Designing an antibody Fv against a Cro/CI family regulator

The target is a Cro/CI family transcriptional regulator from Bacillaceae, or possibly one domain of it: MDKKTVLLLNVEEHLKRMGWTQKELAKRLGKSKDYVSTLKRAKHINLEVAGKLMDVFDLNSLDELFLVAKVDDKNKEK

The starting heavy and light chains, each numbered sequentially: VH: QVQLQESGPGLVKPSQTLSLTCTVSGYSITSGGNWNWIRQHPGKGLEWIGYISVMGFTEYNPSLKSRVTISRDTSKNQFSLKLSSVTAADTAVYYCARLRRGDAYWGQGTLVTVSS VL: DVVMTQSPLSLPVTLGQPASISCRSSQSVVDSRGREYLEWFQQRPGQSPRLLIYGASNRYSGVPDRFSGSGSGTDFTLKISRVEAEDVGVYYCYQFYFLPRTFGQGTKLEIK

A model of the two together, with the target as the first chain:
Amino acid sequence: MDKKTVLLLNVEEHLKRMGWTQKELAKRLGKSKDYVSTLKRAKHINLEVAGKLMDVFDLNSLDELFLVAKVDDKNKEK
Amino acid sequence: QVQLQESGPGLVKPSQTLSLTCTVSGYSITSGGNWNWIRQHPGKGLEWIGYISVMGFTEYNPSLKSRVTISRDTSKNQFSLKLSSVTAADTAVYYCARLRRGDAYWGQGTLVTVSS
Amino acid sequence: DVVMTQSPLSLPVTLGQPASISCRSSQSVVDSRGREYLEWFQQRPGQSPRLLIYGASNRYSGVPDRFSGSGSGTDFTLKISRVEAEDVGVYYCYQFYFLPRTFGQGTKLEIK
Repeated sequence: MDKKTVLLLNVEEHLKRMGWTQKELAKRLGKSKDYVSTLKRAKHINLEVAGKLMDVFDLNSLDELFLVAKVDDKNKEK
Repeated sequence: QVQLQESGPGLVKPSQTLSLTCTVSGYSITSGGNWNWIRQHPGKGLEWIGYISVMGFTEYNPSLKSRVTISRDTSKNQFSLKLSSVTAADTAVYYCARLRRGDAYWGQGTLVTVSS
Repeated sequence: DVVMTQSPLSLPVTLGQPASISCRSSQSVVDSRGREYLEWFQQRPGQSPRLLIYGASNRYSGVPDRFSGSGSGTDFTLKISRVEAEDVGVYYCYQFYFLPRTFGQGTKLEIK
């Protein structure tokens, strides 16, 4: 089976470990709640935003923001 | 080399405010990371007090939150601790530190004694 | 608050012998991807703490290979394969998965 690698931005898990709502993350980033809601669904992220998230979440490696998944192309039927 | 150095009075009277400053060299406190205060009571272990983030937001230990303020002066590359209404139980060595996953820089520590 | 419990609290060891320190957290400090938010610090007498082990098992730069860490979830171990005189001090486990950040009580290692 052919599988493709997908990167998912895993803001939710870091929110849970910090005990923060999306509103609380927005405040810590100096952004709106809507901005954070959009981040959760983002298909792309620039490196400046990734750097801010690493700092806010106390991370030191970029891969700590992402979940790596393998998805089966035959399962595209949803 | 990133270096952190604590400064402030070593003796504080009960009910007063303990005030310490951490001077950072070799790295800008606005460039990244969280800037922590941690204390160690005589003959005991380490207690996290709180931090100020690169974005200027603070997080505090709930056990101290009502009495603690952490602030920064970016023009002097310093961050500071104020702990109000101190008692003898606040006697400790106070450390500033930059901590993030897989990285740590500590100041040398400064003893603050709370005594009448 | 996540409570970090170390055992033993006092650890006398003969030079050249192994030492082992246990740390247990009251909640898992590992994320869904298996990343451990667990570190070990060493504090030599009269000195500031220094980082020894991060991510439960990774030696920090400049740390001798006689130090090793293991464990996941709630149960972590620091080992010294052959204790040297310079290893005297207090060892702390530290979690930063949750706020507030918390330390174990410390384990005092002494040469007997």

Every structure here is a computed model, and every binding outcome is a prediction rather than a measurement.

1. Problem: What does heavy G32H + heavy E59M + light R101H do? Heavy G32 grazes target D55, heavy E59 packs on target W20 and pairs with R28, and light R101 pairs with target D58 while sitting near the like-charged R17. Solution: The predicted effect is strongly negative, and the starting design remains the running best. No reliable pose emerges. Removing salt bridges on both chains is a plausible cause, though no single mutation can be blamed.

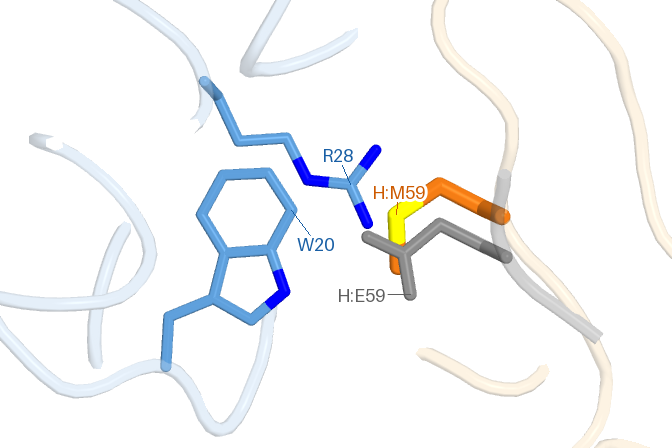
Heavy E59M with target W20 and R28; close-ups show the old side chain in gray, the new one in orange and target residues in blue. Only one of the repeated predictions is pictured each time, with dashes for its possible hydrogen bonds; some don't hold up in repeat predictions, and the text doesn't count them.

2. Problem: How does light R33M + F96W fare? Light R33 hydrogen-bonds to the target F66 backbone and packs on L67, while the light F96 backbone bonds to target R17. Solution: The pair is predicted to be harmless, and the running best stands. Methionine trades the hydrogen bond for packing on target L67 and V68, perhaps an even exchange. Tryptophan keeps the R17 bond, which needs only the backbone.

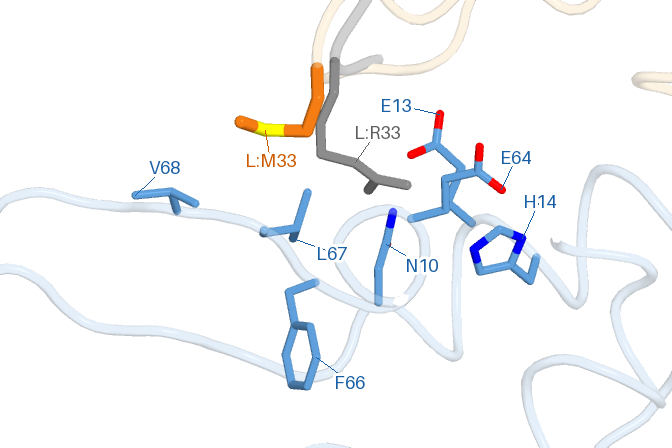
Light R33M near target F66, L67 and V68.

3. Problem: What about heavy G32K + light R35L + light L99M? Heavy G32 skims target D55, light R35 pairs with target D63 and packs on E64, and light L99 rests on target M18 and W20. Solution: The score is about level, so nothing is carried forward. Lysine finds no steady partner, leucine just brushes target E64, and methionine keeps M18 while bonding backbone to backbone with R17. New contacts elsewhere, including a salt bridge from heavy R100 to target D58, may offset the losses.

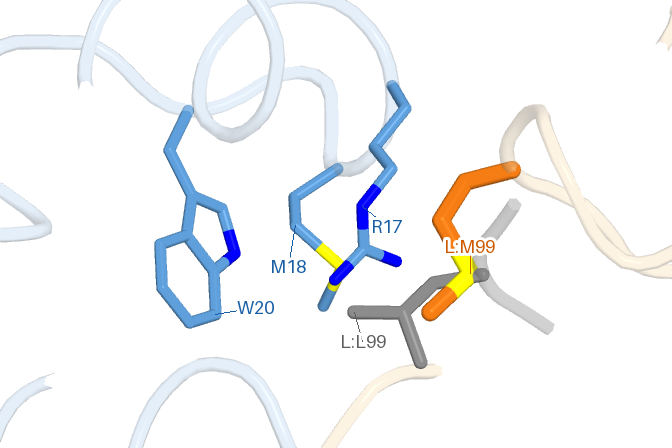
Light L99M with target R17, M18 and W20.

4. Problem: What follows from heavy F57W + heavy L99R + light D31E? Heavy F57 lies against target K27 and R28, heavy L99 hardly reaches target D58, and light D31 sits near the like-charged target E13. Solution: This candidate is expected to be a much weaker binder and is dropped. It has no dependable pose to inspect. All three side chains grow, so crowding is one possibility.

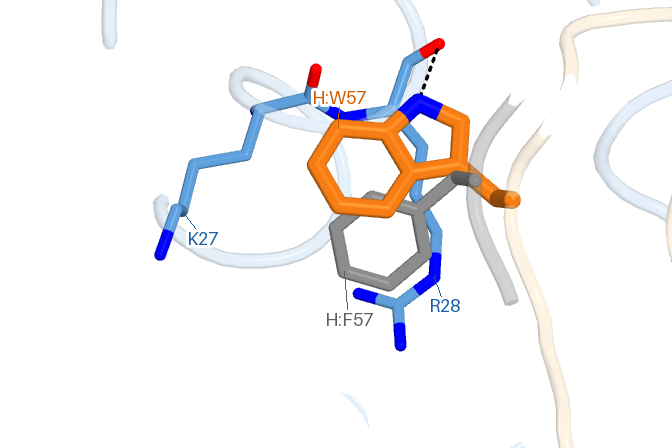
Heavy F57W beside target K27 and R28.

5. Problem: How does heavy V54S + light Y97F + light F98K compare? Heavy V54 packs on target D55. Light Y97 and F98 both pack on target R17, which also bonds to the Y97 backbone. Solution: It is superior by the score and becomes the running best. Phenylalanine preserves both kinds of contact at light 97, suggesting the hydroxyl is dispensable. Lysine bonds to the target R17 backbone, and serine only grazes D55. With several contacts lost elsewhere, the gain has no clear explanation.

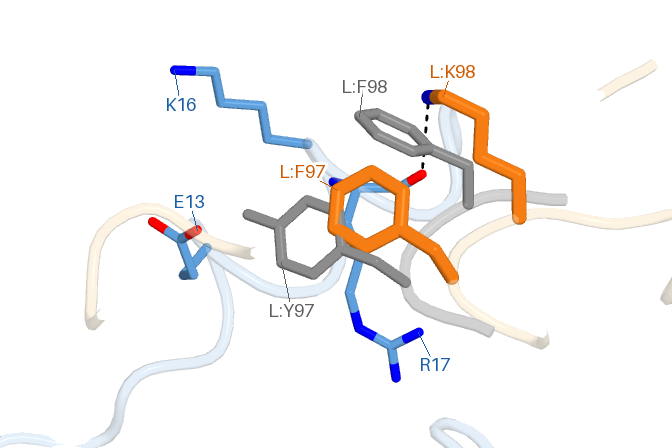
Light Y97F and F98K near target E13, K16 and R17.

6. Problem: What comes of light V29L + R33N + K98Y? Light V29 has no steady contact, light R33 now just packs on target L67, and light K98 bonds to the target R17 backbone. Solution: Predicted binding is essentially unchanged, and candidate 5 stays. Leucine makes no steady contact either, asparagine keeps target L67 and bonds to the F66 backbone, and tyrosine packs on R17. One backbone partner replaces another, which may explain the tie.

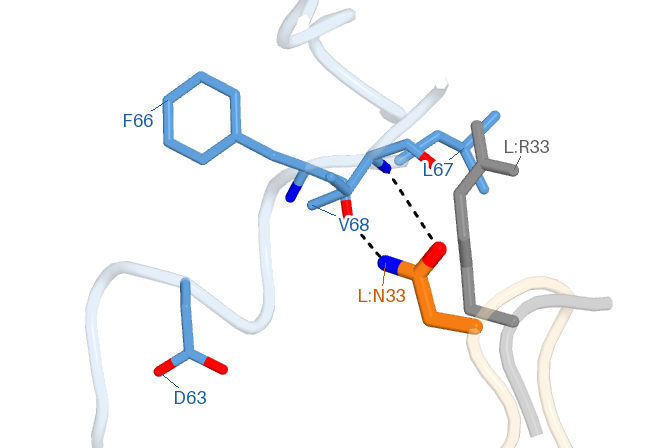
Light R33N near target D63, F66 and L67, with the old binder laid onto the new pose.

7. Problem: What does light F97K do alone? The phenylalanine packs on target R17 and bonds to it through its own backbone. Solution: The mutation is predicted to be harmful and is discarded. Lysine retains both interactions, although heavy R101 loses a backbone bond to target N60. A neutral ring probably suits the flat, positive end of arginine better than another positive charge does.

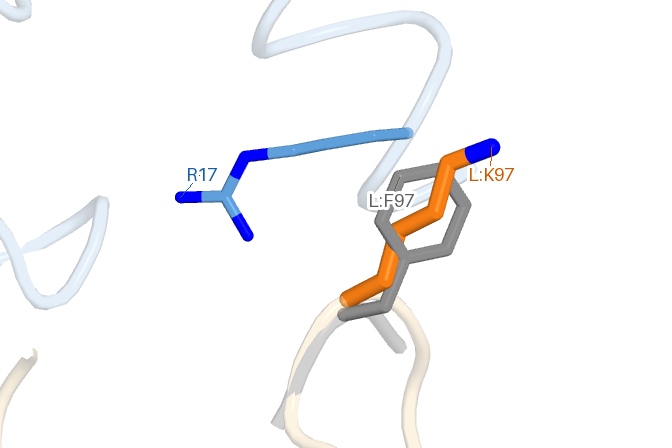
Light F97K next to target R17.

8. Problem: What is the effect of heavy F57L + heavy R101S + light R101S? Heavy F57 packs on target K27 and R28. Heavy R101 pairs with target E64 and uses its backbone to bond with D58 and N60, while light R101 pairs with target D58. Solution: The candidate is predicted to bind far worse, leaving candidate 5 in place. The model cannot settle on a pose. Stripping arginines from an acidic patch is a likely cause, and candidate 1 also replaced light R101, but the lost ring could matter too.

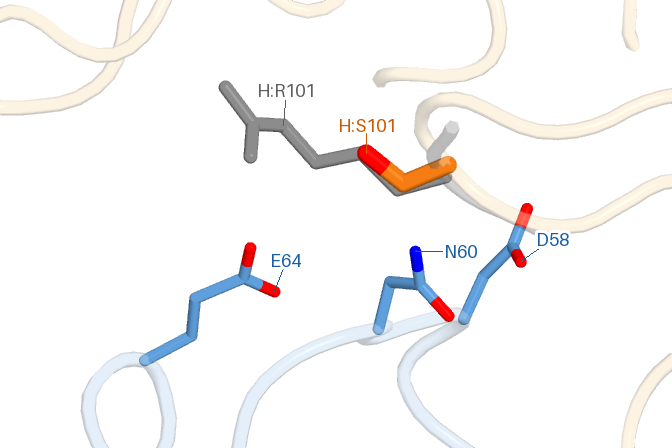
Heavy R101S with target D58, N60 and E64.

9. Problem: How does light D31T fare by itself? The aspartate packs against target E13, putting negative charges close together. Solution: The predicted effect is positive, making this the running best. Threonine packs on target E64 and hydrogen-bonds to it, and heavy R100 regains a salt bridge to target D55. A small, neutral hydroxyl side chain likely relieves repulsion between these glutamates while offering them a hydrogen bond.

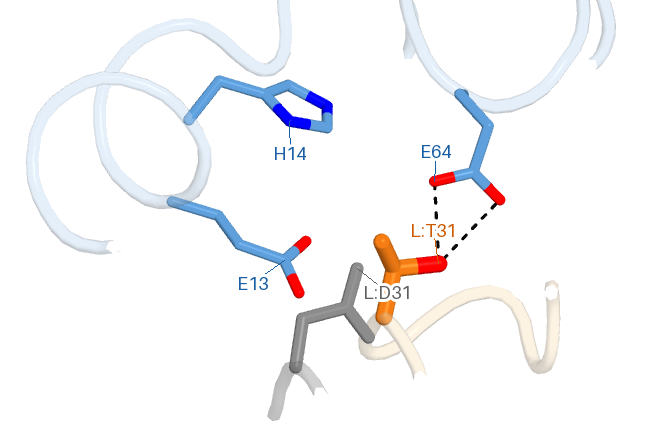
Light D31T among target E13, H14 and E64.

10. Problem: What happens with light E36L + Y37S? The light E36 backbone bonds to target N60, while light Y37 packs on target L59 and N60 and bonds to the N60 backbone. Solution: The pair is markedly inferior by the score and is set aside. No trustworthy pose results. Serine is probably too short to replace the tyrosine, though the leucine may also disturb the loop.

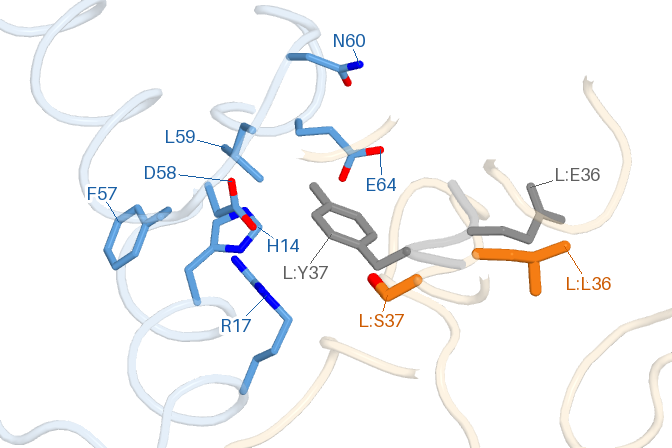
Light Y37S and E36L near target R17, L59 and N60.

11. Problem: And light S32T + Y37A? Light S32 bonds to target E13 through both side chain and backbone, and light Y37 lies on target L59 and N60. Solution: This is expected to be a far weaker binder, so candidate 9 stays. Threonine still bonds to target E13 through its side chain, but alanine has no steady contact. Together with candidate 10, this points to the missing tyrosine, although neither tests it alone.

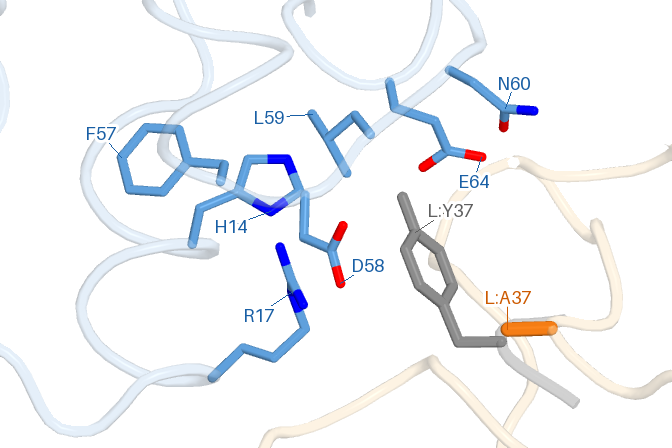
Light Y37A near target R17, L59 and N60.

12. Problem: What does light R35V change? The arginine bonds to target S61, pairs with D63 and packs on E64. Solution: It is predicted to bind worse and is not kept. Valine retains only the packing on target E64. Losing the polar contacts may contribute, but leucine was tolerated here in candidate 3, so valine's short, branched shape could also matter.

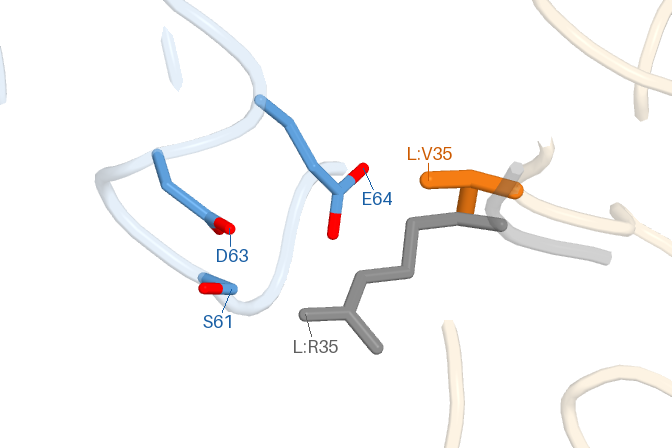
Light R35V with target S61, D63 and E64.

13. Problem: Where does heavy N34Y + light T31H + light K98Y land? Heavy N34 bonds to target D58, light T31 bonds to and packs on target E64, and light K98 now packs on target R17. Solution: The predicted effect is negative, and the running best holds. Heavy Y34 packs on target D58 and bonds to the target M54 backbone instead. Histidine reaches target E13, H14 and E64, and light Y98 packs on R17. The bulkier residues may displace their neighbors, since the heavy R100 salt bridge to target D55 and the light Y37 packing on target L59 disappear.

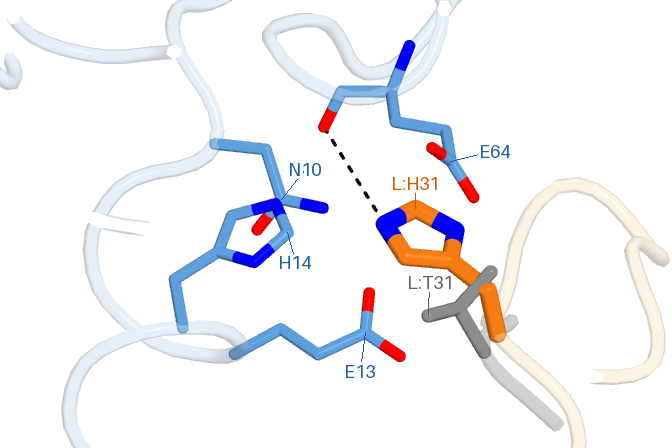
Light T31H among target E13, H14 and E64.

14. Problem: What results from heavy G102Y + light R33N? Heavy G102 brushes target N60, and light R33 now bonds to the target D63 backbone and packs on E64. Solution: The combination is predicted to be helpful and becomes the running best. Asparagine bonds to target E64 and the backbones of D63 and F66, while tyrosine still only brushes N60. Asparagine's compact amide seems well suited here, but it was part of a tie in candidate 6, so the credit cannot be assigned.

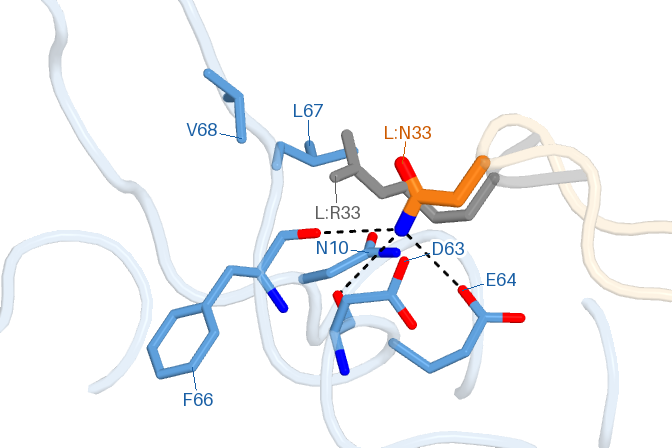
Light R33N near target D63, E64 and F66.

15. Problem: How does heavy E59D + light R35L + light A56G perform? Heavy E59 pairs with target R28, light R35 packs on target S61 and E64 and pairs with D63, and light A56 has no steady contact. Solution: It is expected to be a stronger binder, and all three mutations are kept. Aspartate preserves the salt bridge, leucine packs on target D63 and E64, and glycine has no steady partner. The pose shifts, adding packing from heavy N34, M55 and R100, so the gain may reflect a better overall fit.

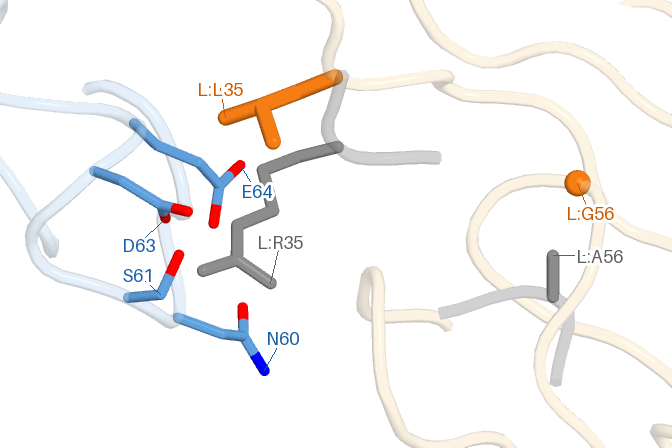
Light R35L and A56G near target S61, D63 and E64.

Candidate 15 is the overall best and is predicted to bind far better than the start. It carries heavy V54S + E59D + G102Y and light D31T + R33N + R35L + A56G + Y97F + F98K.

Final sequences: VH: QVQLQESGPGLVKPSQTLSLTCTVSGYSITSGGNWNWIRQHPGKGLEWIGYISSMGFTDYNPSLKSRVTISRDTSKNQFSLKLSSVTAADTAVYYCARLRRYDAYWGQGTLVTVSS VL: DVVMTQSPLSLPVTLGQPASISCRSSQSVVTSNGLEYLEWFQQRPGQSPRLLIYGGSNRYSGVPDRFSGSGSGTDFTLKISRVEAEDVGVYYCYQFFKLPRTFGQGTKLEIK

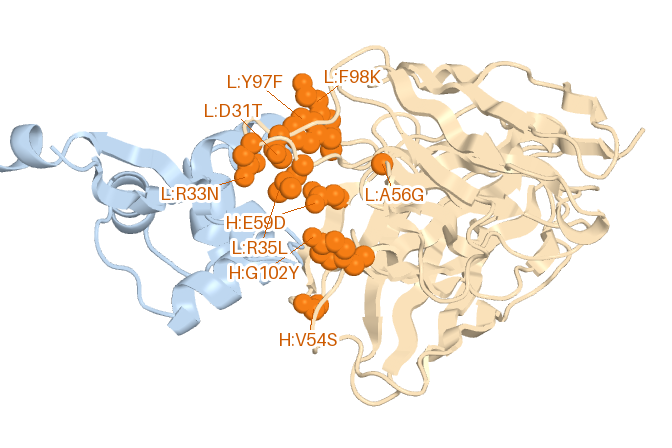
The whole final complex, with the target in pale blue, the binder in pale orange and side chains that differ from the start as orange spheres.

So what does this target want? Around target R17, the predictions favor backbone hydrogen bonds from light 96 and 97, with rings at light 97 and 37. Target D58 is met by arginines at light 101 and heavy 100 and by heavy N34. Target K27 and R28 take a phenylalanine at heavy 57, with an acid at heavy 59 pairing with R28.

Near target E13, D63 and E64, the models prefer small, neutral, polar residues: light T31, S32 and N33. Packing completes the interface, with light L35 and heavy R101 on target E64, light L99 on target M18, heavy M55 on target K52, D55 and V56, and heavy Y102 on target N60 and S61.

Single mutations argue against aspartate at light 31, lysine at light 97 and valine at light 35. Combined mutations give less certain evidence, but the predictions also discourage shrinking light Y37 or replacing light R101 or heavy F57.